A nanobody against 7,8-dihydroneopterin aldolase

The target is 7,8-dihydroneopterin aldolase from Cyanophyceae: MDELVVRGIRAYGYTGFFDAEQELGQWFEVDMRVWVDLQPAGTSDQLGDTLDYSQAVQVVQTGIRQSRFRTIERLAADLCDRLFQHFPSLSELELTLRKLAPPIPDFSGDVSLVLRRSRP

The starting binder is a nanobody: QVKLQESGGGLVQPGESLTLSCAVSVRLSIFNDAGWYRQAPGKQREMVASINSNRIAIYLDSVKGRFTVSRDNTKNTVKLQMNSLKPEDTAIYYCNAIRETSEGVDHYWGQGTQVTVSS

Co-folded model of the target and the binder:
């Protein structure tokens, strides 16, 4: 099963546990690794037979902007669901969701979640 | 200053279709996303459909295949084609637009239009 990797998907969103996070928002970054059934694409030189990663990026961006969850776990799950709904050929997905400015005093790093899902 | 005005709501029978339209008072192209939310009595407002500036759309699972969102940047309108309507689609439908800025994301809302599907 072939693997596609997309890194650095950014969008501003309002998912967060604290009220201040939900009021002010923050930048989120997503990396994803997708596994697709490429049997048709492996026998065809057609863009329509493979996953269009530009659409995947935009689904994630719109999903981040349109959501307001309390946890990044819920946001990551929602993004995975949207990707499976949008791409019938998608078999497995690993999604890494990062908060780029977590509201933690004297902390300059990020907080990330890695979520793996198979098509139900 | 930014105003969104919905139209096209009404009372219909199950299985019928409606087209909602949203007129936007400014250039629609300034918005990253535009679309539709709905709120039934006693329920939270939920996203129904959203379409970005490149016409990539996302949908609520229960309406996928029945509803189609579109945007016309020339006419500054956002439309929701609702086919195969069911009583559970009864709600106030709100037009929504999102503009991402350096300071965050701004949401703009219409006043809402009632859609009622008789049971």
């Amino acid at each position: 099963m072939d693997e596609l990797v997309v890194r650095g998907i950014r969008a501003y969103g309002y998912t967060g546990f604290f009220d201040a996070e939900q009021e002010l928002g923050q930048w989120f970054e997503v990396d994803m690794r997708v596994w697709v059934d490429l049997q048709p694409a492996g026998t065809s030189d057609q863009l329509g037979d493979t996953l269009d990663y530009s659409q995947a990026v935009q689904v994630v961006q719109t999903g981040i902007r349109q959501s307001r969850f309390r946890t990044i776990e819920r946001l990551a799950a929602d993004l995975c669901d949207r990707l499976f709904q949008h791409f019938p050929s998608l078999s497995e997905l690993e999604l890494t969701l990062r908060k780029l400015a977590p509201p933690i005093p004297d902390f300059s790093g990020d907080v990330s979640l890695v979520l793996r899902r198979s098509r139900p | 200053q930014v105003k969104l005005q919905e139209s096209g709501g009404g009372l219909v029978q199950p299985g019928e279709s409606l087209t909602l339209s949203c007129a936007v008072s400014v250039r629609l192209s300034i918005f990253n996303d535009a679309g539709w939310y709905r709120q039934a009595p006693g329920k939270q407002r939920e996203m129904v459909a959203s379409i970005n500036s490149n016409r990539i759309a996302i949908y609520l699972d229960s309406v996928k295949g029945r509803f189609t969102v579109s945007r016309d940047n020339t006419k500054n309108t956002v439309k929701l084609q609702m086919n195969s309507l069911k009583p559970e689609d009864t709600a106030i439908y709100y037009c929504n637009a999102i503009r991402e800025t350096s300071e965050g994301v701004d949401h703009y809302w219409g006043q809402g239009t009632q859609v009622t599907v008789s049971s």

The site spans helical residues of the target (Gln55, Gln58, Val59, Thr62, Arg65, Gln66, Arg82, Gln85 and His86), strand residues (Ala11, Tyr12 and Trp27) and Tyr14 in a loop. Numbering runs sequentially along each chain, with no antibody scheme. Every structure and outcome here is a computer prediction, and nothing is measured at the bench.

Round 1. We begin in the binder's CDR3, changing glutamate 100 to aspartate. The glutamate lies against the target's Tyr12, Trp27 and Arg65 and forms a salt bridge with that arginine. The variant scores below the starting design, and the model cannot place it with confidence. Aspartate keeps the charge but is one carbon shorter, so reach probably matters here.

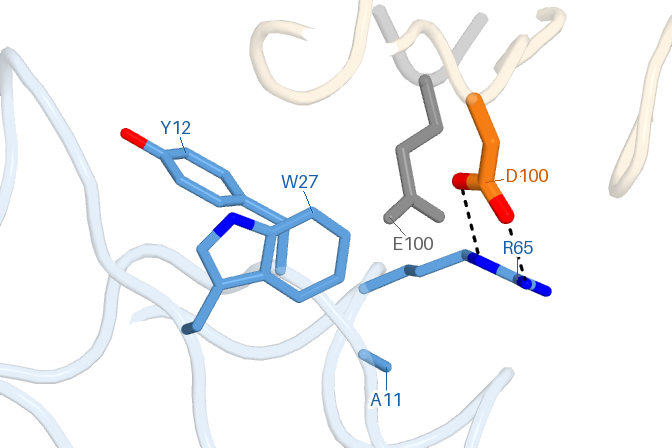
Glutamate 100 (gray) to aspartate (orange), with the target's Tyr12, Trp27 and Arg65 in blue. In every panel, a dashed line is a polar contact in that particular model; the description keeps to bonds found in a majority of the models.

Round 2. Also in CDR3, isoleucine 98, which rests on the target's Arg65, goes to proline. This scores below the start, with no dependable pose. Proline restricts the backbone and lacks an amide hydrogen, which may distort the base of the loop.

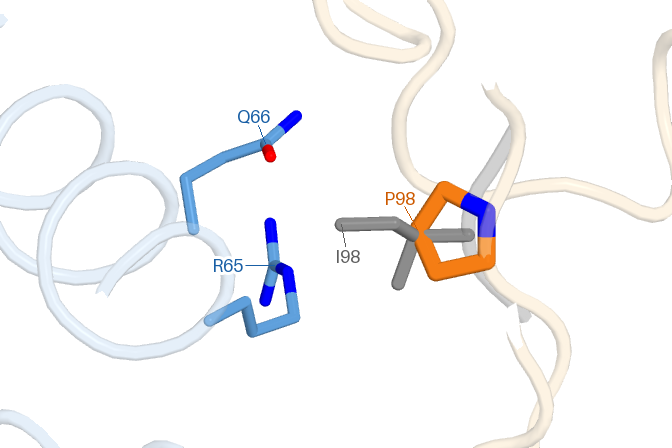
Isoleucine 98 to proline, overlaid near the target's Arg65 and Gln66.

Round 3. In CDR1, we change asparagine 32 to tyrosine. The asparagine also touches the target's Arg65. The result scores below the start, and its position is uncertain. An aromatic ring can stack on arginine, but this one may be too bulky for the space.

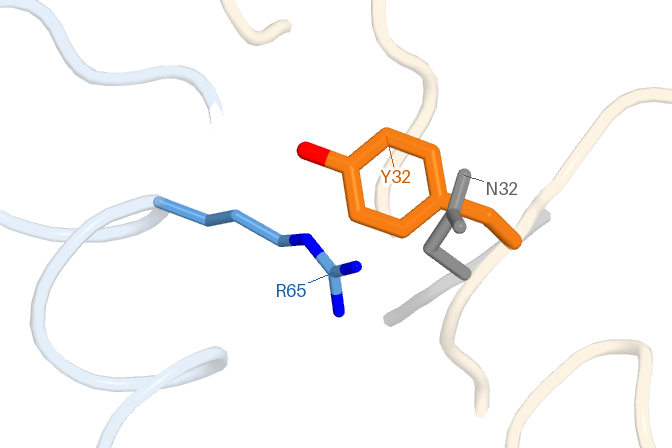
Asparagine 32 to tyrosine, beside the target's Arg65.

Round 4. Serine 50 in CDR2 sits against the target's Gln66 and hydrogen-bonds to it. Changing serine 50 to glutamine gives a design that scores below the start. No reliable complex emerges. Glutamine can also form hydrogen bonds, but it may overshoot a partner this close.

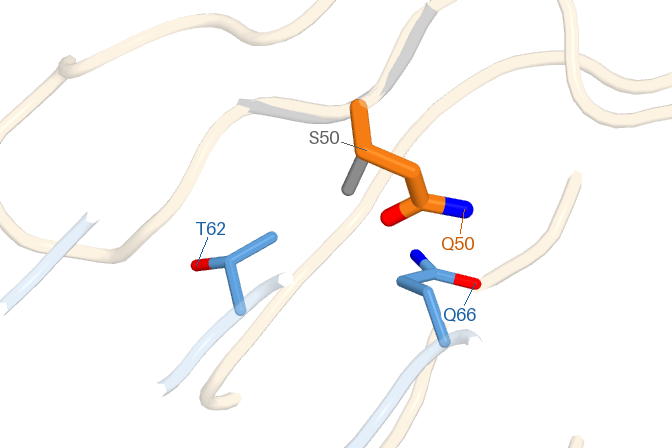
Serine 50 to glutamine, overlaid near the target's Thr62 and Gln66.

Round 5. Next is isoleucine 58 to arginine, in CDR2, where the isoleucine contacts the target's Val59, Thr62 and Arg82. The variant scores below the start and has no trustworthy placement. A long, positive side chain could crowd the helix or be repelled by Arg82.

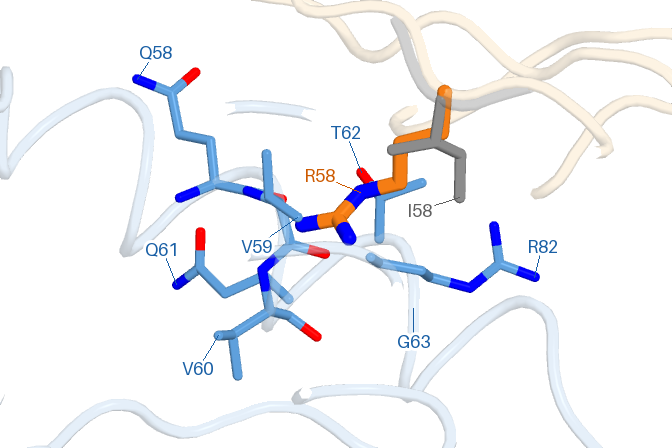
Isoleucine 58 to arginine, overlaid near the target's Val59, Thr62 and Arg82.

Round 6. Aspartate 33 in CDR1 nestles against the target's Thr62, hydrogen-bonds to it and forms a salt bridge with Arg65. We change aspartate 33 to threonine, and the design scores below the start. The pose is again unresolved. Neutral threonine cannot form the salt bridge, which is the likely cost.

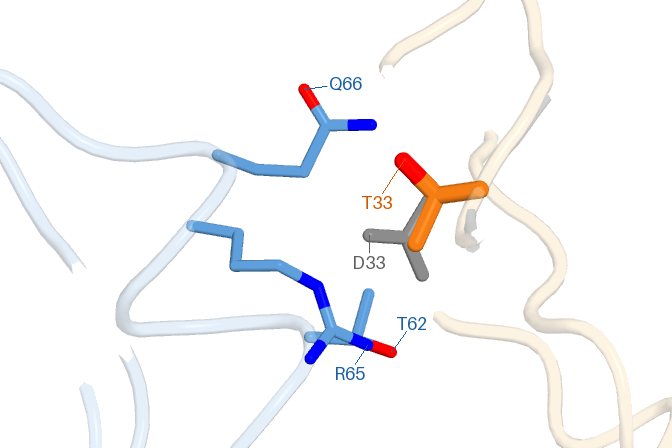
Aspartate 33 to threonine, overlaid near the target's Thr62, Arg65 and Gln66.

Round 7. We return to the CDR3 residue resting on the target's Arg65 and change isoleucine 98 to phenylalanine. It scores below the start, without a convincing pose. Together with the proline result, this suggests that the position needs isoleucine's shape as well as its hydrophobicity.

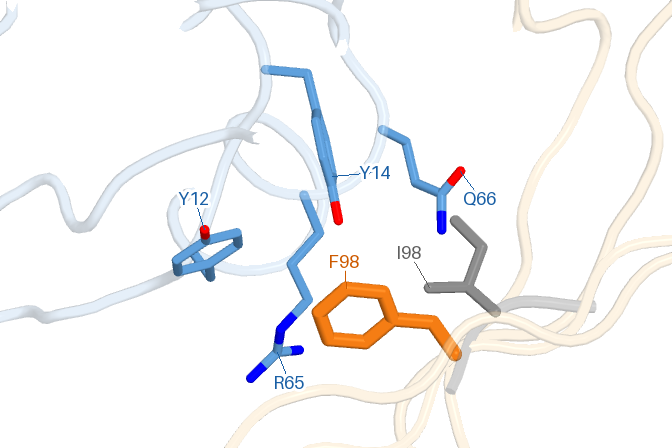
Isoleucine 98 to phenylalanine, with the target's Tyr12, Tyr14, Arg65 and Gln66.

Round 8. Now we change glycine 104 to arginine, at a CDR3 position that only grazes the target's Tyr12 and Tyr14. This scores far above the start and becomes the best design so far. The arginine hardly touches those tyrosines either, but its neighbours gain backbone hydrogen bonds: the binder's Ser102 to the target's Trp27, and the binder's Glu103 to Tyr12. Replacing a flexible glycine may settle the loop into a shape that suits the target's strands.

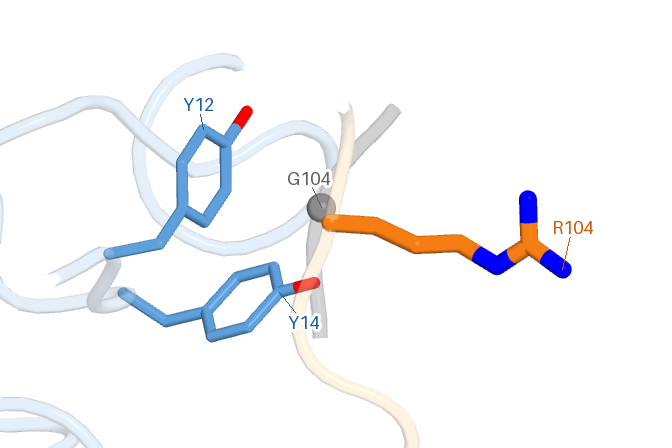
Glycine 104 to arginine, near the target's Tyr12 and Tyr14.

Round 9. With Arg104 carried forward, we change serine 102 to arginine, at the residue whose backbone bonds to the target's Trp27. The variant scores far below the best design so far. That bond survives, and the binder's Tyr37 picks up contact with the target's Gln66. However, the binder's Asn54 stops leaning on the target's Gln58, and its Tyr59 loses a backbone bond to Gln85. The larger residue may shift the whole binder, though the contacts do not clearly explain so large a drop.

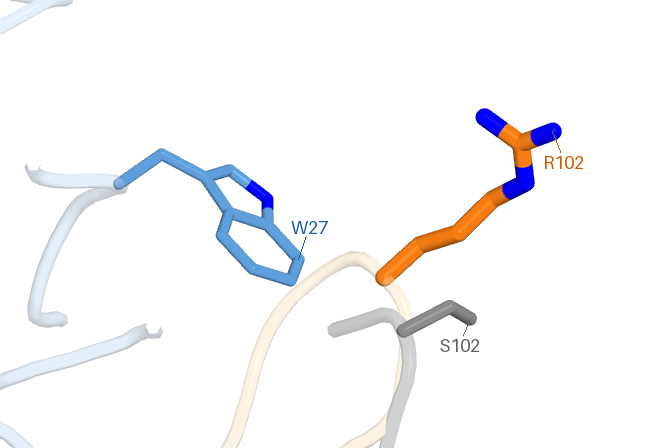
Serine 102 to arginine, beside the target's Trp27.

Round 10. In CDR2, asparagine 54 lies against the target's Gln58 and hydrogen-bonds to it. Changing asparagine 54 to glycine scores far below the best design so far, and the model finds no secure placement. Glycine removes the side-chain amide and may also loosen the loop.

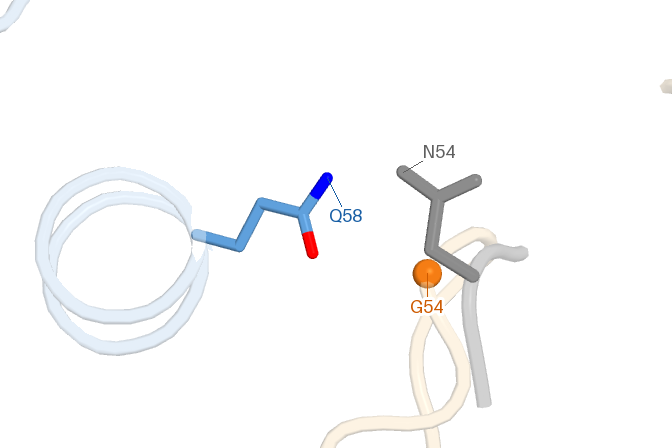
Asparagine 54 to glycine, beside the target's Gln58.

Round 11. We revisit the CDR2 hydrogen bond to the target's Gln66 by changing serine 50 to glycine. The design scores far below the best design so far, its pose uncertain. Since both a longer side chain and none at all fare worse, a small hydroxyl seems to suit this spot.

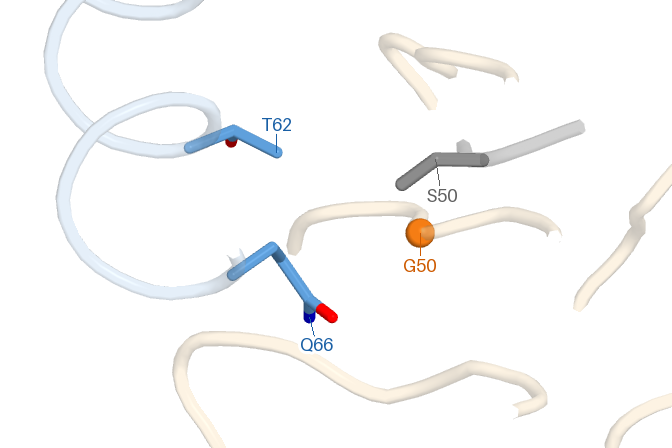
Serine 50 to glycine, with the target's Thr62 and Gln66.

Round 12. Valine 105 in CDR3 contacts the target's Tyr12, Tyr14 and Arg65, and its backbone bonds to Tyr14. We change valine 105 to alanine. It scores above the best design so far and takes its place. Alanine retains the Tyr12 contact and the backbone bond. The binder's Tyr37 gains contact with the target's Gln66, and its Asn52 now rests on Gln58, while its Asn32 loses contact with Arg65 and its Asp33 with Thr62. The smaller side chain may let the loop seat more easily, but these mixed changes leave the cause open.

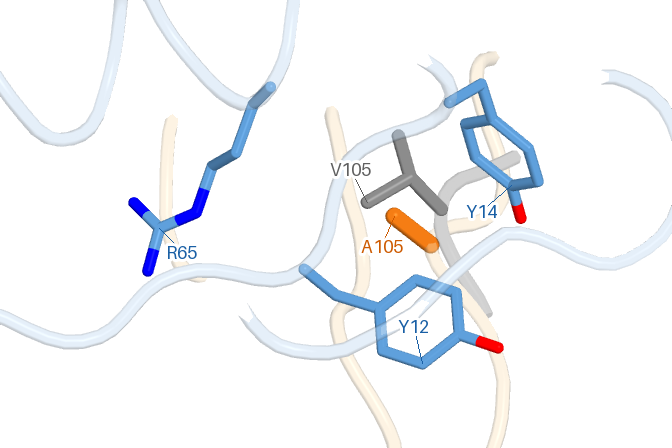
Valine 105 to alanine, with the target's Tyr12, Tyr14 and Arg65.

Round 13. Keeping Arg104 and Ala105, we change isoleucine 58 to glutamine. In this design the isoleucine touches the target's Gln55, Gln58 and Val59. The variant scores far above the best design so far, so we keep it. The new glutamine still lies on Val59 and adds a hydrogen bond to the target's Arg82. The binder's Asn32 and Asp33 recover their lost contacts, while those just gained by Tyr37 and Asn52 go. A neutral amide can accept a hydrogen bond from Arg82, which neither isoleucine nor arginine side chains can, and that plausibly explains the gain.

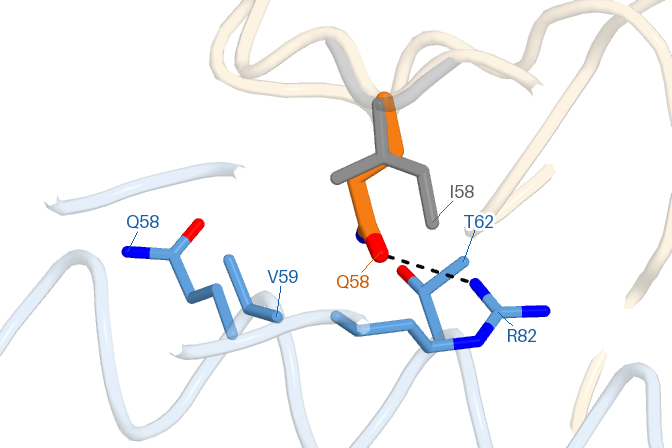
Isoleucine 58 to glutamine, overlaid near the target's Val59, Thr62 and Arg82.

Round 14. On this background we change serine 102 to valine, again at the CDR3 backbone bond to the target's Trp27. It scores far below the best design so far and cannot be placed reliably. Valine and arginine are both bulkier than serine and lack its hydroxyl, so the loop may need a small polar residue here.

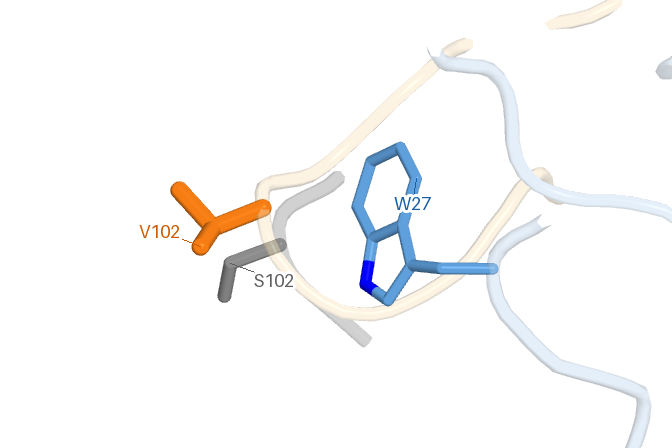
Serine 102 to valine, overlaid near the target's Trp27.

Round 15. We change arginine 104 to lysine, where CDR3 brushes the target's Tyr12 and Tyr14. The variant scores about level with the best design so far, so arginine stays. Lysine makes equally little contact. The earlier gain therefore seems not to require arginine itself, although loop shape and positive charge both remain possible causes.

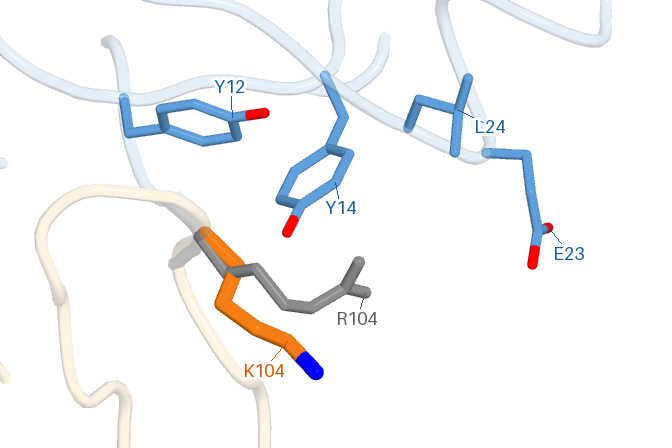
Arginine 104 to lysine, with the target's Tyr12, Tyr14, Glu23 and Leu24.

Round 16. Tyrosine 59 in CDR2 bonds through its backbone to the target's Gln85. Changing tyrosine 59 to valine scores much the same as the best design so far, and we retain tyrosine. Valine scarcely reaches Gln85, and in the binder's framework Asp61 loses its hydrogen bond to that residue and Lys64 stops resting on it. This edge of the interface appears forgiving.

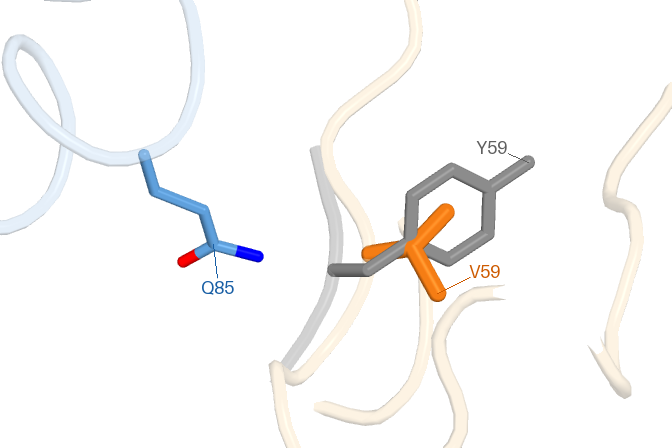
Tyrosine 59 to valine, beside the target's Gln85.

Round 17. In CDR3 we change threonine 101 to aspartate, at a position that only skims the target's Trp27. The design scores on a par with the best design so far, and threonine remains. Aspartate is just as detached, which probably explains why the added charge matters little.

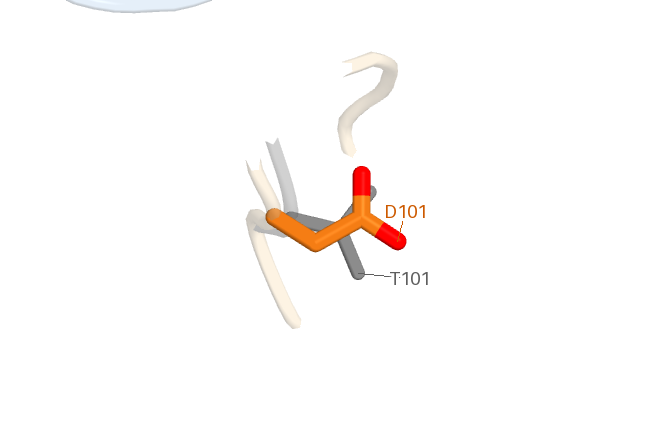
Threonine 101 to aspartate, with no target residue close enough to be drawn.

The best design overall comes from round 13 and carries three substitutions: glycine 104 to arginine, valine 105 to alanine and isoleucine 58 to glutamine. It scores far above the start, and its interface is predicted with confidence.

Its sequence is: QVKLQESGGGLVQPGESLTLSCAVSVRLSIFNDAGWYRQAPGKQREMVASINSNRIAQYLDSVKGRFTVSRDNTKNTVKLQMNSLKPEDTAIYYCNAIRETSERADHYWGQGTQVTVSS

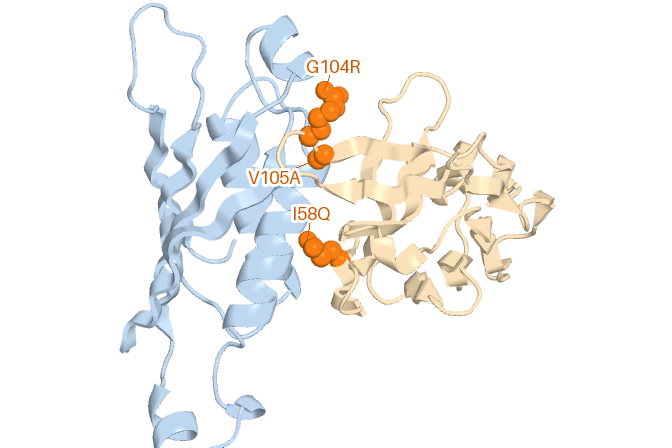
The final complex, with the target in pale blue, the binder in pale orange and the substituted side chains as orange spheres.

So what does this target want? Around its Arg65, the predictions favor acidic partners, the binder's Asp33 and the longer Glu100, flanked by Asn32 and Ile98. Along the target's helices they favor neutral polar side chains on the binder: Ser50 facing Gln66, Asn54 facing Gln58, and glutamine at 58 facing Arg82. Beside the target's Tyr12, Tyr14 and Trp27, they favor a CDR3 that makes backbone hydrogen bonds, with serine at 102, arginine or lysine at 104 and a small alanine at 105. Binder positions 59 and 101 tolerate the changes tried.

The predictions argue against shortening the acid at 100 or neutralizing the one at 33, and against aromatic rings at 32 or 98, proline at 98 and arginine at 58. They also disfavor glycine at 50, 54 or 104, and larger side chains at 50 or 102.